# Design review: a nanobody against a PepSY domain-containing protein

The nanobody covers a run of exposed β-strands and an adjoining loop on a PepSY domain-containing protein from Pseudomonadota. This surface offers an open strand edge for backbone pairing, along with aromatic and acidic side chains. All structures and binding outcomes described here are computed predictions, not measurements.

Target sequence: MKKKLLSLDEMEPIAKEATRRALSEYPEPSKEDQANWTLGKFEAESEGLFEIYIPSEQPLDAKVISRARVDRRTGAVSVEVFLEK

Starting nanobody: DVQLVESGGGLVQPGGSLRLSCAASGFLSSTYAVGWFRQAPGKEREFIGAINLKKKQEWYAYSEKGRFTISRDNSKNTLYLQMNSLRPEDTAVYYCAAFEIPPGHTASPLYWGQGTLVTVSS

A model of the two together, with the target as the first chain:
């Protein structure tokens, strides 16, 4: 039986909607703040990782805004948010 | 040394499509990602997106550009930017760039190409 794993393209809408919901519980950042945000999409063997972050010239100083994890087999998603309320 | 040479720019009508190429040479193991920026007249340089050539990792400016797609030919050191449904506000010089750190608007690429002009006009 062929193993069905979601691709990055298939997981992205799942992660995007879950992230939108999670972020809606926090104050909306200004458009100027969001101009520095970067979406990282990473495909691993069993899951996809979708991070919003602000890069830095010093990698350890990068600020993660949120991290969504999507199970490639089931589409189950969880989101961590690193903003202050 | 890393050298990046963009090509494929030109004049295109609104609604048209254009594919830009970035030929990369001299890449070293220290290169983390290669991607695209653009700079319209009178505006600041804008990050579009990037890819890692060794892992399945991609980066895009948060304001997703559904009209633009970054891809790579697996058999070449060539990166592509496919642009569809072009508008006059897409008129800019498009740059290929190489990063030694995770890419994005605030990350400083180490190497830049010379740029290729895209003009979207009637």
């Amino acid at each position: 039986m062929k193993k069905k794993l979601l691709s990055l393209d298939e997981m992205e809408p799942i992660a995007k909607e879950a992230t939108r919901r999670a972020l809606s519980e926090y104050p909306e950042p200004s458009k100027e703040d969001q101009a520095n945000w970067t979406l990282g999409k990473f495909e691993a063997e069993s899951e996809g990782l979708f991070e919003i972050y602000i890069p830095s010239e010093q990698p350890l100083d990068a600020k993660v805004i949120s991290r969504a994890r999507v199970d490639r087999r089931t589409g189950a998603v969880s989101v961590e948010v690193f903003l202050e309320k | 040394d890393v050298q990046l040479v963009e090509s494929g720019g030109g004049l295109v009508q609104p609604g048209g499509s254009l594919r830009l190429s970035c030929a990369a040479s001299g890449f070293l193991s220290s290169t983390y990602a290669v991607g695209w920026f653009r700079q319209a007249p009178g505006k600041e340089r804008e990050f579009i997106g990037a890819i890692n050539l060794k892992k399945k990792q991609e980066w895009y400016a948060y304001s997703e550009k559904g009209r633009f797609t970054i891809s790579r030919d697996n058999s070449k050191n060539t990166l592509y930017l496919q642009m569809n449904s072009l508008r006059p506000e897409d008129t800019a010089v498009y740059y290929c760039a190489a990063f030694e750190i995770p890419p994005g608007h605030t990350a400083s690429p180490l190497y830049w190409g010379q740029g290729t002009l895209v003009t979207v006009s009637s």

Numbering is sequential along each chain and follows no antibody scheme. In the starting design, which is the first lead, CDR2 and the adjacent framework pair with target residues W37 to E43, while CDR3 lies against target Y53 and the loop after it. Residues belong to the binder unless marked as the target's.

## Trial 1: P103G and S108Y

Both substitutions fall in CDR3, where the backbone of P103 hydrogen-bonds to target Y53 and S108 bonds to target E57. Predicted affinity declines sharply from the starting design. The variant cannot be placed reliably on the target. Glycine may loosen the loop, or tyrosine may crowd it.

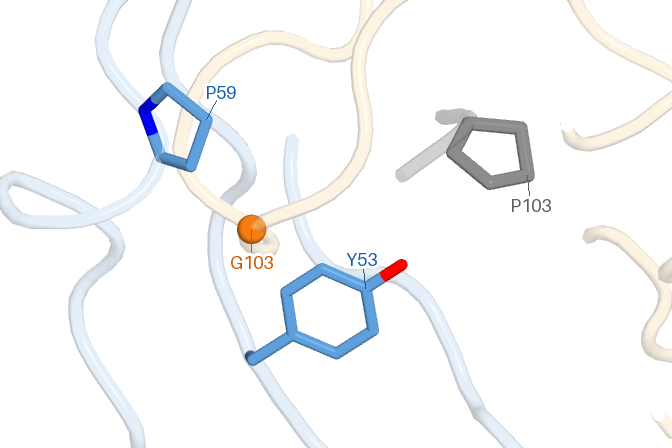
P103G is overlaid on the earlier pose near target Y53 and P59, with the old side chain gray, the new residue orange and target residues blue. Only one of the repeated predictions is pictured each time, with dashes for its possible hydrogen bonds; the text counts only contacts that most of the models share.

## Trial 2: N52H

N52 sits in CDR2 and has no stable contact with the target. The computed binding outlook for N52H is positive, and this variant becomes the current lead. Histidine makes no lasting contact either, but S108 gains a backbone hydrogen bond to target E57. The benefit is probably indirect, perhaps through loop positioning.

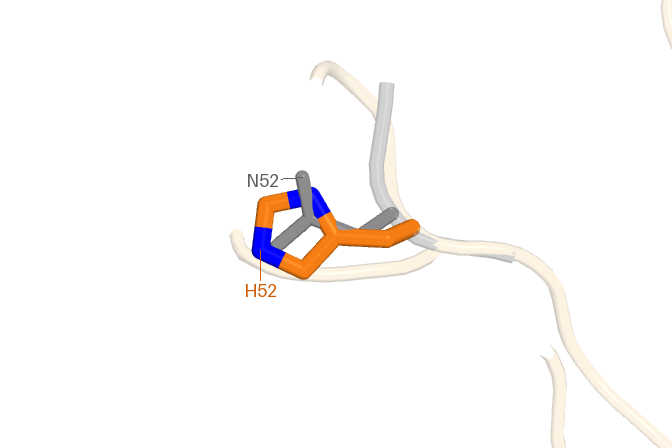
N52H is shown with no target residue near enough to draw.

## Trial 3: Q57Y and W59Q

In CDR2, Q57 rests on target F42, while W59 covers target T38, G40 and Y53 and hydrogen-bonds to that tyrosine. The pair is predicted to be strongly affinity-reducing. No dependable binding mode emerges. A broad indole suits the space over a strand glycine, so its loss is a plausible cause, although Q57Y may contribute.

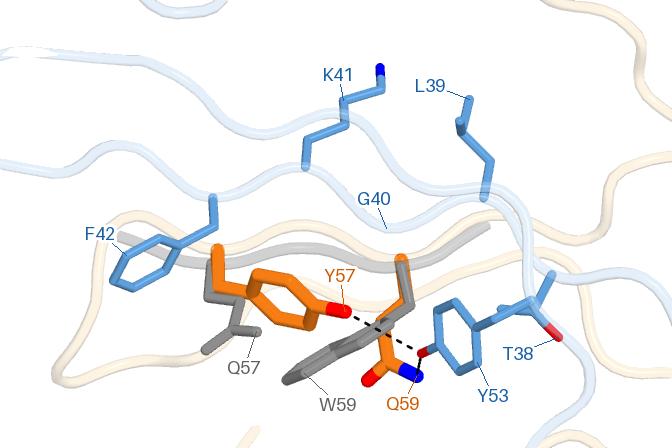
W59Q and Q57Y appear with target T38 through F42 and Y53.

## Trial 4: Q57M and P109A

Q57 lies against target F42, whereas P109 in CDR3 has no regular partner on the target. Modelled affinity improves over the current lead, and both substitutions are carried forward.

M57 keeps the contact with target F42, and its flexible, nonpolar chain should suit that ring. CDR3 also shifts: H105 gains target S56 and E57, and A107 gains target E57. Meanwhile, I101 leaves target E57, and T106 loses target N36 and its bond to the backbone of target P55. Either substitution could account for the improvement.

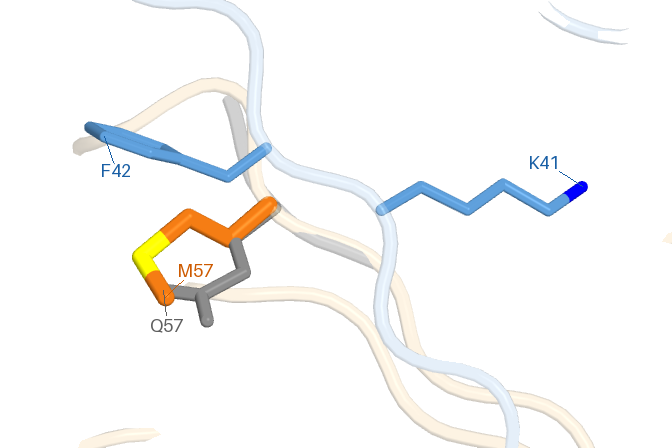
Q57M is shown beside target K41 and F42.

## Trial 5: K55L and K56Y

In CDR2, K55 grazes target F42, and K56 meets target E43 through backbone pairing, packing and a salt bridge. The predicted binding outlook is strongly negative. L55 has no persistent contact, and Y56 retains the pairing and packing without the salt bridge. That missing bridge need not be the cause, since a bulky ring at 56 or leucine at 55 could also disturb the loop.

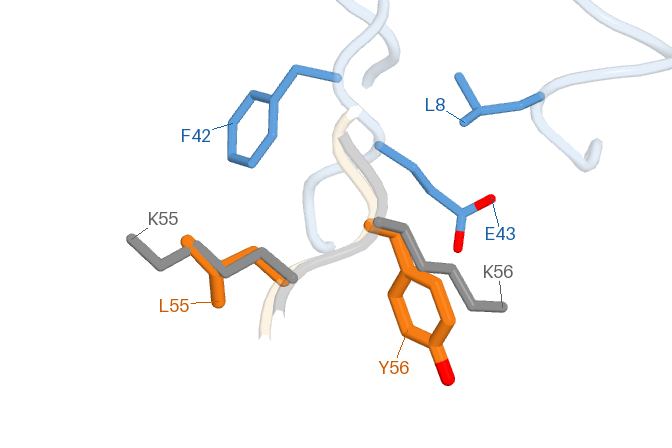
K56Y and K55L appear with target L8, F42 and E43.

## Trial 6: P102A

P102 in CDR3 sits against target P59. Alanine here is computed to reduce affinity greatly. The model finds no convincing placement for the variant. This lone substitution suggests that the proline ring matters, through its nonpolar contact, its restraint of the loop or both.

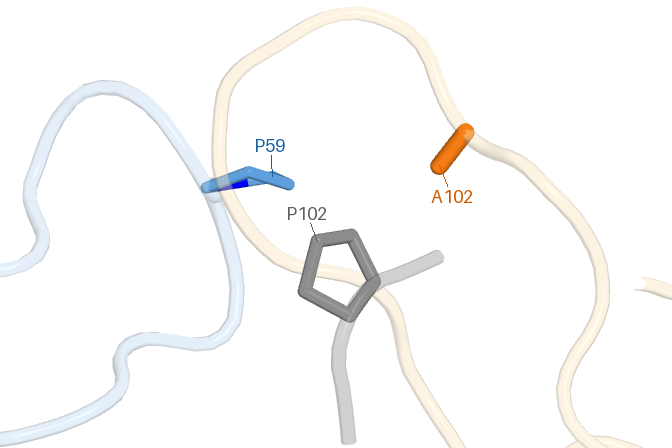
P102A is overlaid on the earlier pose beside target P59.

## Trial 7: K56Y and H105Q

K56 engages target E43, and H105 in CDR3 lies along target P55, S56 and E57. Expected affinity falls far below that of the current lead. The complex is too uncertain to assign contacts. Tyrosine at 56 again comes under suspicion, though it is not tested alone.

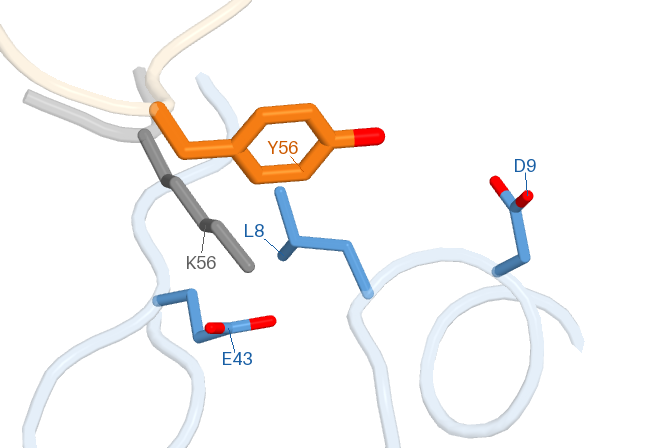
K56Y is overlaid on the earlier pose with target L8, D9 and E43.

## Trial 8: K56H and A107V

K56 forms the salt bridge with target E43, and A107 in CDR3 touches target E57. The modelled binding outlook is very unfavorable. No well-defined complex results. A ring may fit poorly at 56, or branched valine may need more room than the alanine site offers.

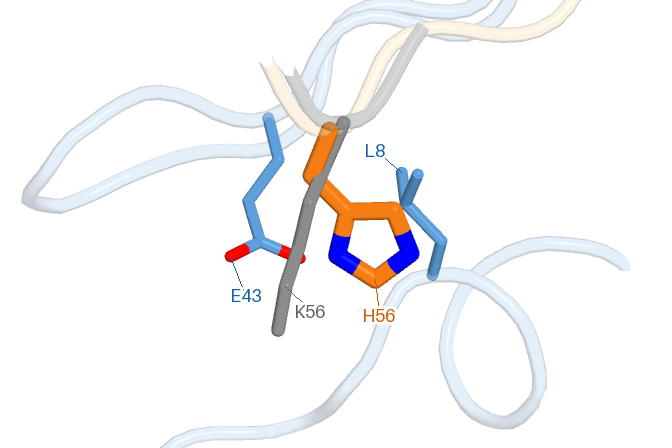
K56H is shown with target L8 and E43.

## Trial 9: E58D and H105V

E58 in CDR2 pairs backbones with target K41, while H105 spans target P55 to E57. Together the substitutions are predicted to be affinity-reducing. D58 keeps the pairing and adds packing against target K41, and W59 gains target F42, but V105 only brushes target P55. Poorer coverage of the target loop may outweigh those gains, and aspartate is also less suited to a strand than glutamate.

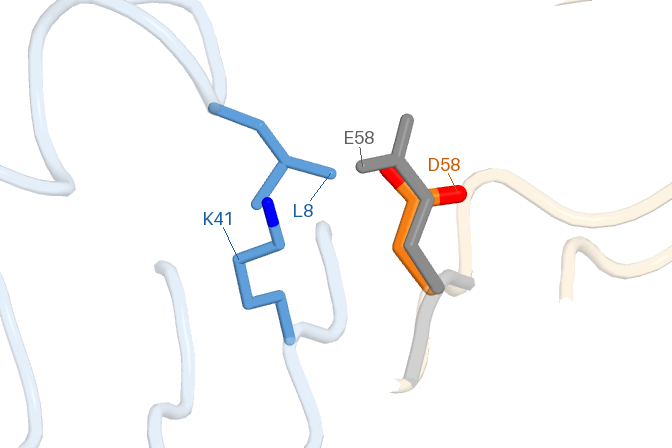
E58D is shown with target L8 and K41.

## Trial 10: K56A and H105N

These substitutions replace the lysine facing target E43 and the histidine along target P55 to E57. Predicted affinity is about level with the current lead, which stays in place.

A56 preserves backbone pairing and packing with target E43, N105 rests on target P55, and W59 gains target F42. The salt bridge therefore looks dispensable, unless the other changes compensate for it. The earlier losses with tyrosine and histidine at 56 may reflect their shape or the accompanying substitutions.

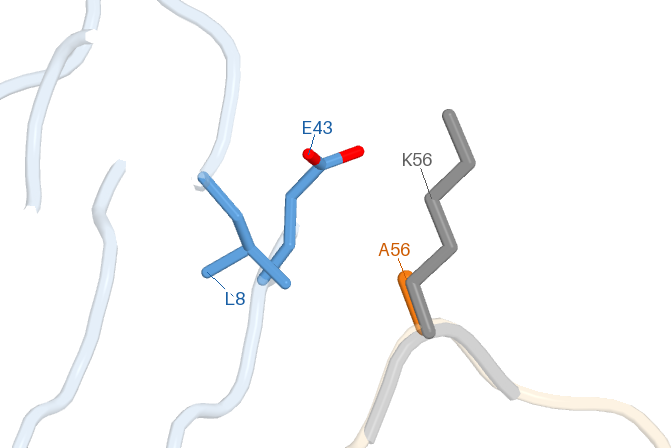
K56A is shown with target L8 and E43.

## Trial 11: M57G and W59S

M57 contacts target F42, and W59 lies across target T38, G40 and Y53. The computed binding outlook is much poorer. The nanobody has no reliable docked position. Shrinking both side chains probably strips away much of the nonpolar cover of the strands, and glycine may also weaken the binder's own strand.

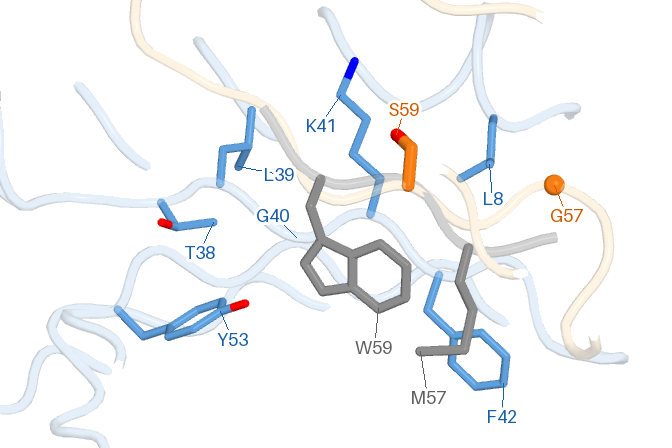
W59S and M57G are overlaid on the earlier pose with target L8, T38 through F42 and Y53.

## Trial 12: F99L and E100R

Neither F99 nor E100, both early in CDR3, makes sustained contact with the target. The pair is predicted to be strongly affinity-enhancing, and both substitutions join the current lead.

R100 now reaches target P59, while L99 still has no regular partner. W59 adds target F42, and P102 adds target Y53. Arginine's long chain can lie against proline, and the charge reversal may suit a loop carrying target E57, although no salt bridge appears there. Leucine could also help by reshaping the base of CDR3.

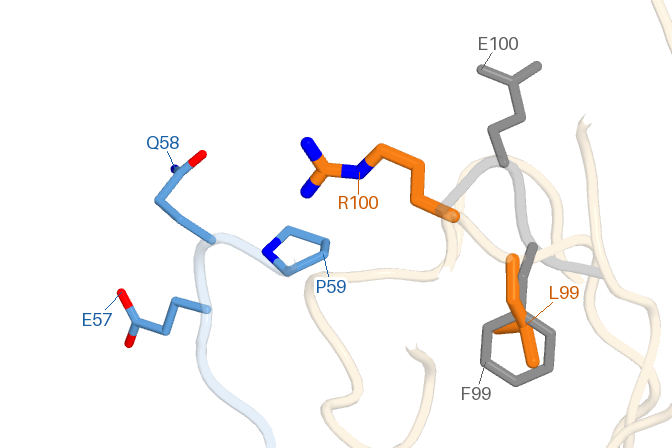
E100R and F99L appear with target E57, Q58 and P59.

## Trial 13: G104H

G104 in CDR3 makes only glancing contact with target T38 and P55. Modelled affinity drops steeply from the current lead. H104 presses against target P55, but framework F47 loses target T38, R100 loses target P59, and H105 loses target S56. A side chain here seems to displace other parts of the interface.

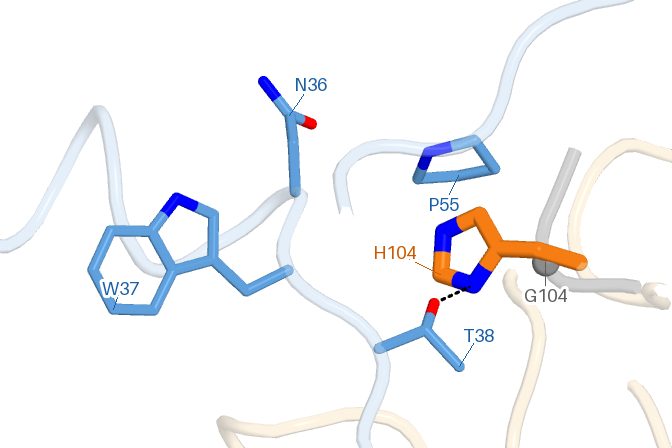
G104H is shown with target N36, W37, T38 and P55.

## Trial 14: W59V and R100G

W59 now covers target T38, G40, F42 and Y53, and R100 leans on target P59. The predicted binding outlook is far worse. No credible bound arrangement is found. Both substitutions remove packing surface, and the result fits the other replacements of W59 without isolating its role.

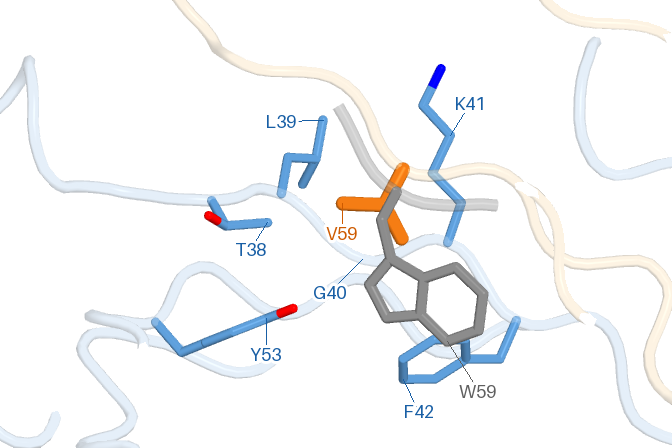
W59V is overlaid on the earlier pose with target T38 through F42 and Y53.

## Trial 15: E58K and R100Y

E58 pairs with the backbone of target K41, and R100 contacts target P59. The combination is expected to reduce affinity severely. Its position on the target is unresolved. Lysine may be repelled by target K41, or tyrosine may be a poor stand-in for flexible, charged arginine.

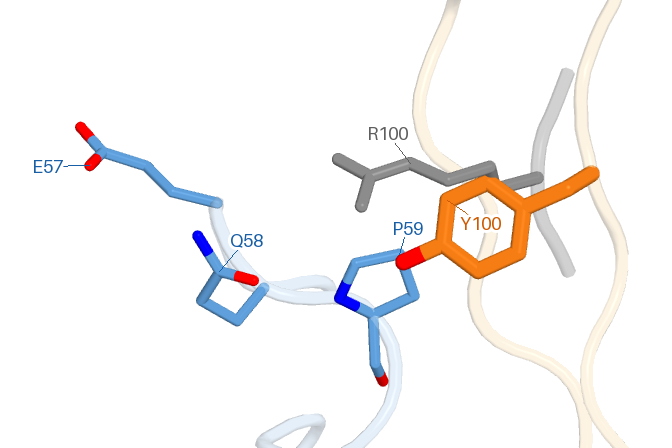
R100Y is overlaid on the earlier pose with target E57, Q58 and P59.

## Trial 16: H105K

In the current lead, H105 rests on target S56 and E57. Computed affinity shows a large decline. K105 contacts both residues and target P55, while W59 loses target T38. These modest contact changes do not explain the size of the drop.

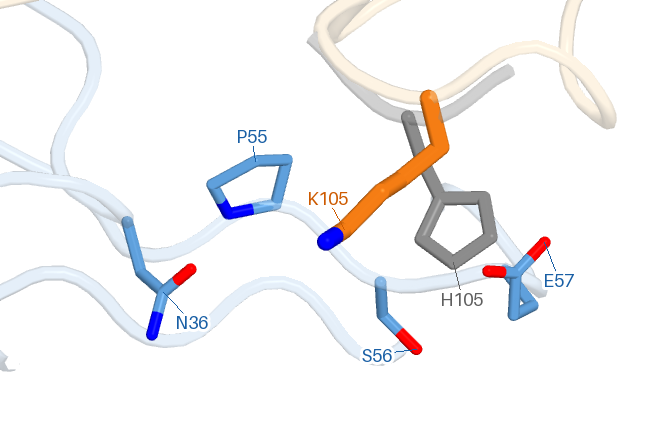
H105K is shown with target N36, P55, S56 and E57.

## Trial 17: G104W and H105R

G104 skims target T38 and P55, and H105 meets target S56 and E57. The modelled binding outlook is strongly negative.

W104 contacts target T38, Y53, P55 and A62. R105 bonds to the backbone of target E57 and lies against target E57 and P59. However, F47 loses target T38, W59 loses target G40, and R100 loses target P59. The larger side chains probably win their contacts at the expense of the existing fit.

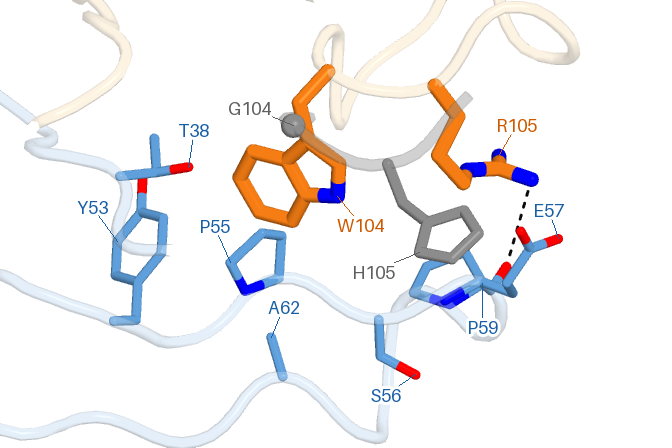
G104W and H105R appear with target T38, Y53, P55 through E57, P59 and A62.

## Trial 18: R100N and A107V

R100 sits on target P59, and A107 on target E57. The pair is predicted to be strongly affinity-reducing. N100 has no stable contact, and V107 only grazes target P55. P102 also loses target Y53 and P59, and H105 loses target S56, suggesting that one or both substitutions unseat CDR3.

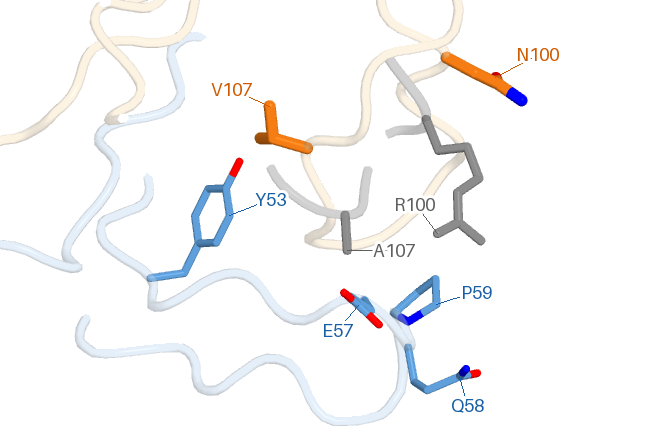
R100N and A107V appear with target Y53, E57, Q58 and P59.

## The final design

The best design is the variant from trial 12, carrying N52H, Q57M, F99L, E100R and P109A. Its predicted binding is far better than that of the start, and its interface is modelled with confidence.

Final nanobody: DVQLVESGGGLVQPGGSLRLSCAASGFLSSTYAVGWFRQAPGKEREFIGAIHLKKKMEWYAYSEKGRFTISRDNSKNTLYLQMNSLRPEDTAVYYCAALRIPPGHTASALYWGQGTLVTVSS

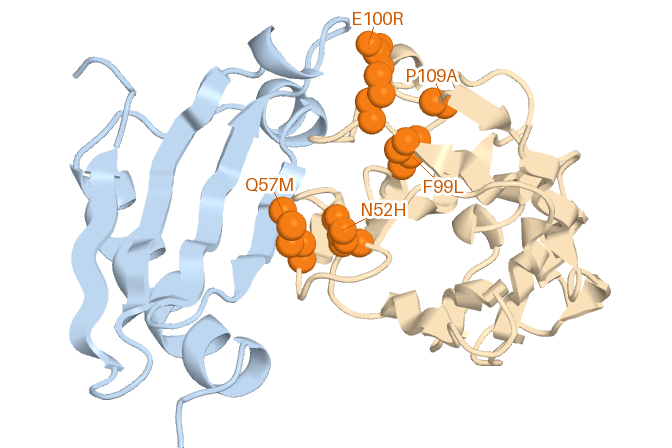
The whole final complex shows the target in pale blue and the binder in pale orange, with side chains that differ from the start as orange spheres.

## What this target wants from a binder

The predictions favor a binder that pairs with the target's strand edge. The backbones of K56, E58, Y60 and Y62 bond to target E43, K41, L39 and W37, respectively. Large, mostly nonpolar side chains cover this seam: W59 over target T38, G40, F42 and Y53, M57 on target F42, F47 on target T38, and Y62 against target Q34, W37 and I52. At 56, backbone pairing appears more important than charge.

Against the target loop, the predictions favor a restrained, closely fitting CDR3. That means prolines at 102 and 103 beside target Y53, glycine at 104, and histidine at 105 and a small alanine at 107 near target E57. Arginine at 100, introduced together with leucine at 99, reaches target P59. Histidine at 52 in CDR2 helps without a steady contact of its own.

Single substitutions argue against alanine at 102, histidine at 104 and lysine at 105. Paired substitutions argue, less directly, against shrinking W59, replacing R100, changing E58, or placing rings at 56 or valine at 107. Across the series, the predictions favor preserving the fit on both strands and loop over adding local contacts that disturb it.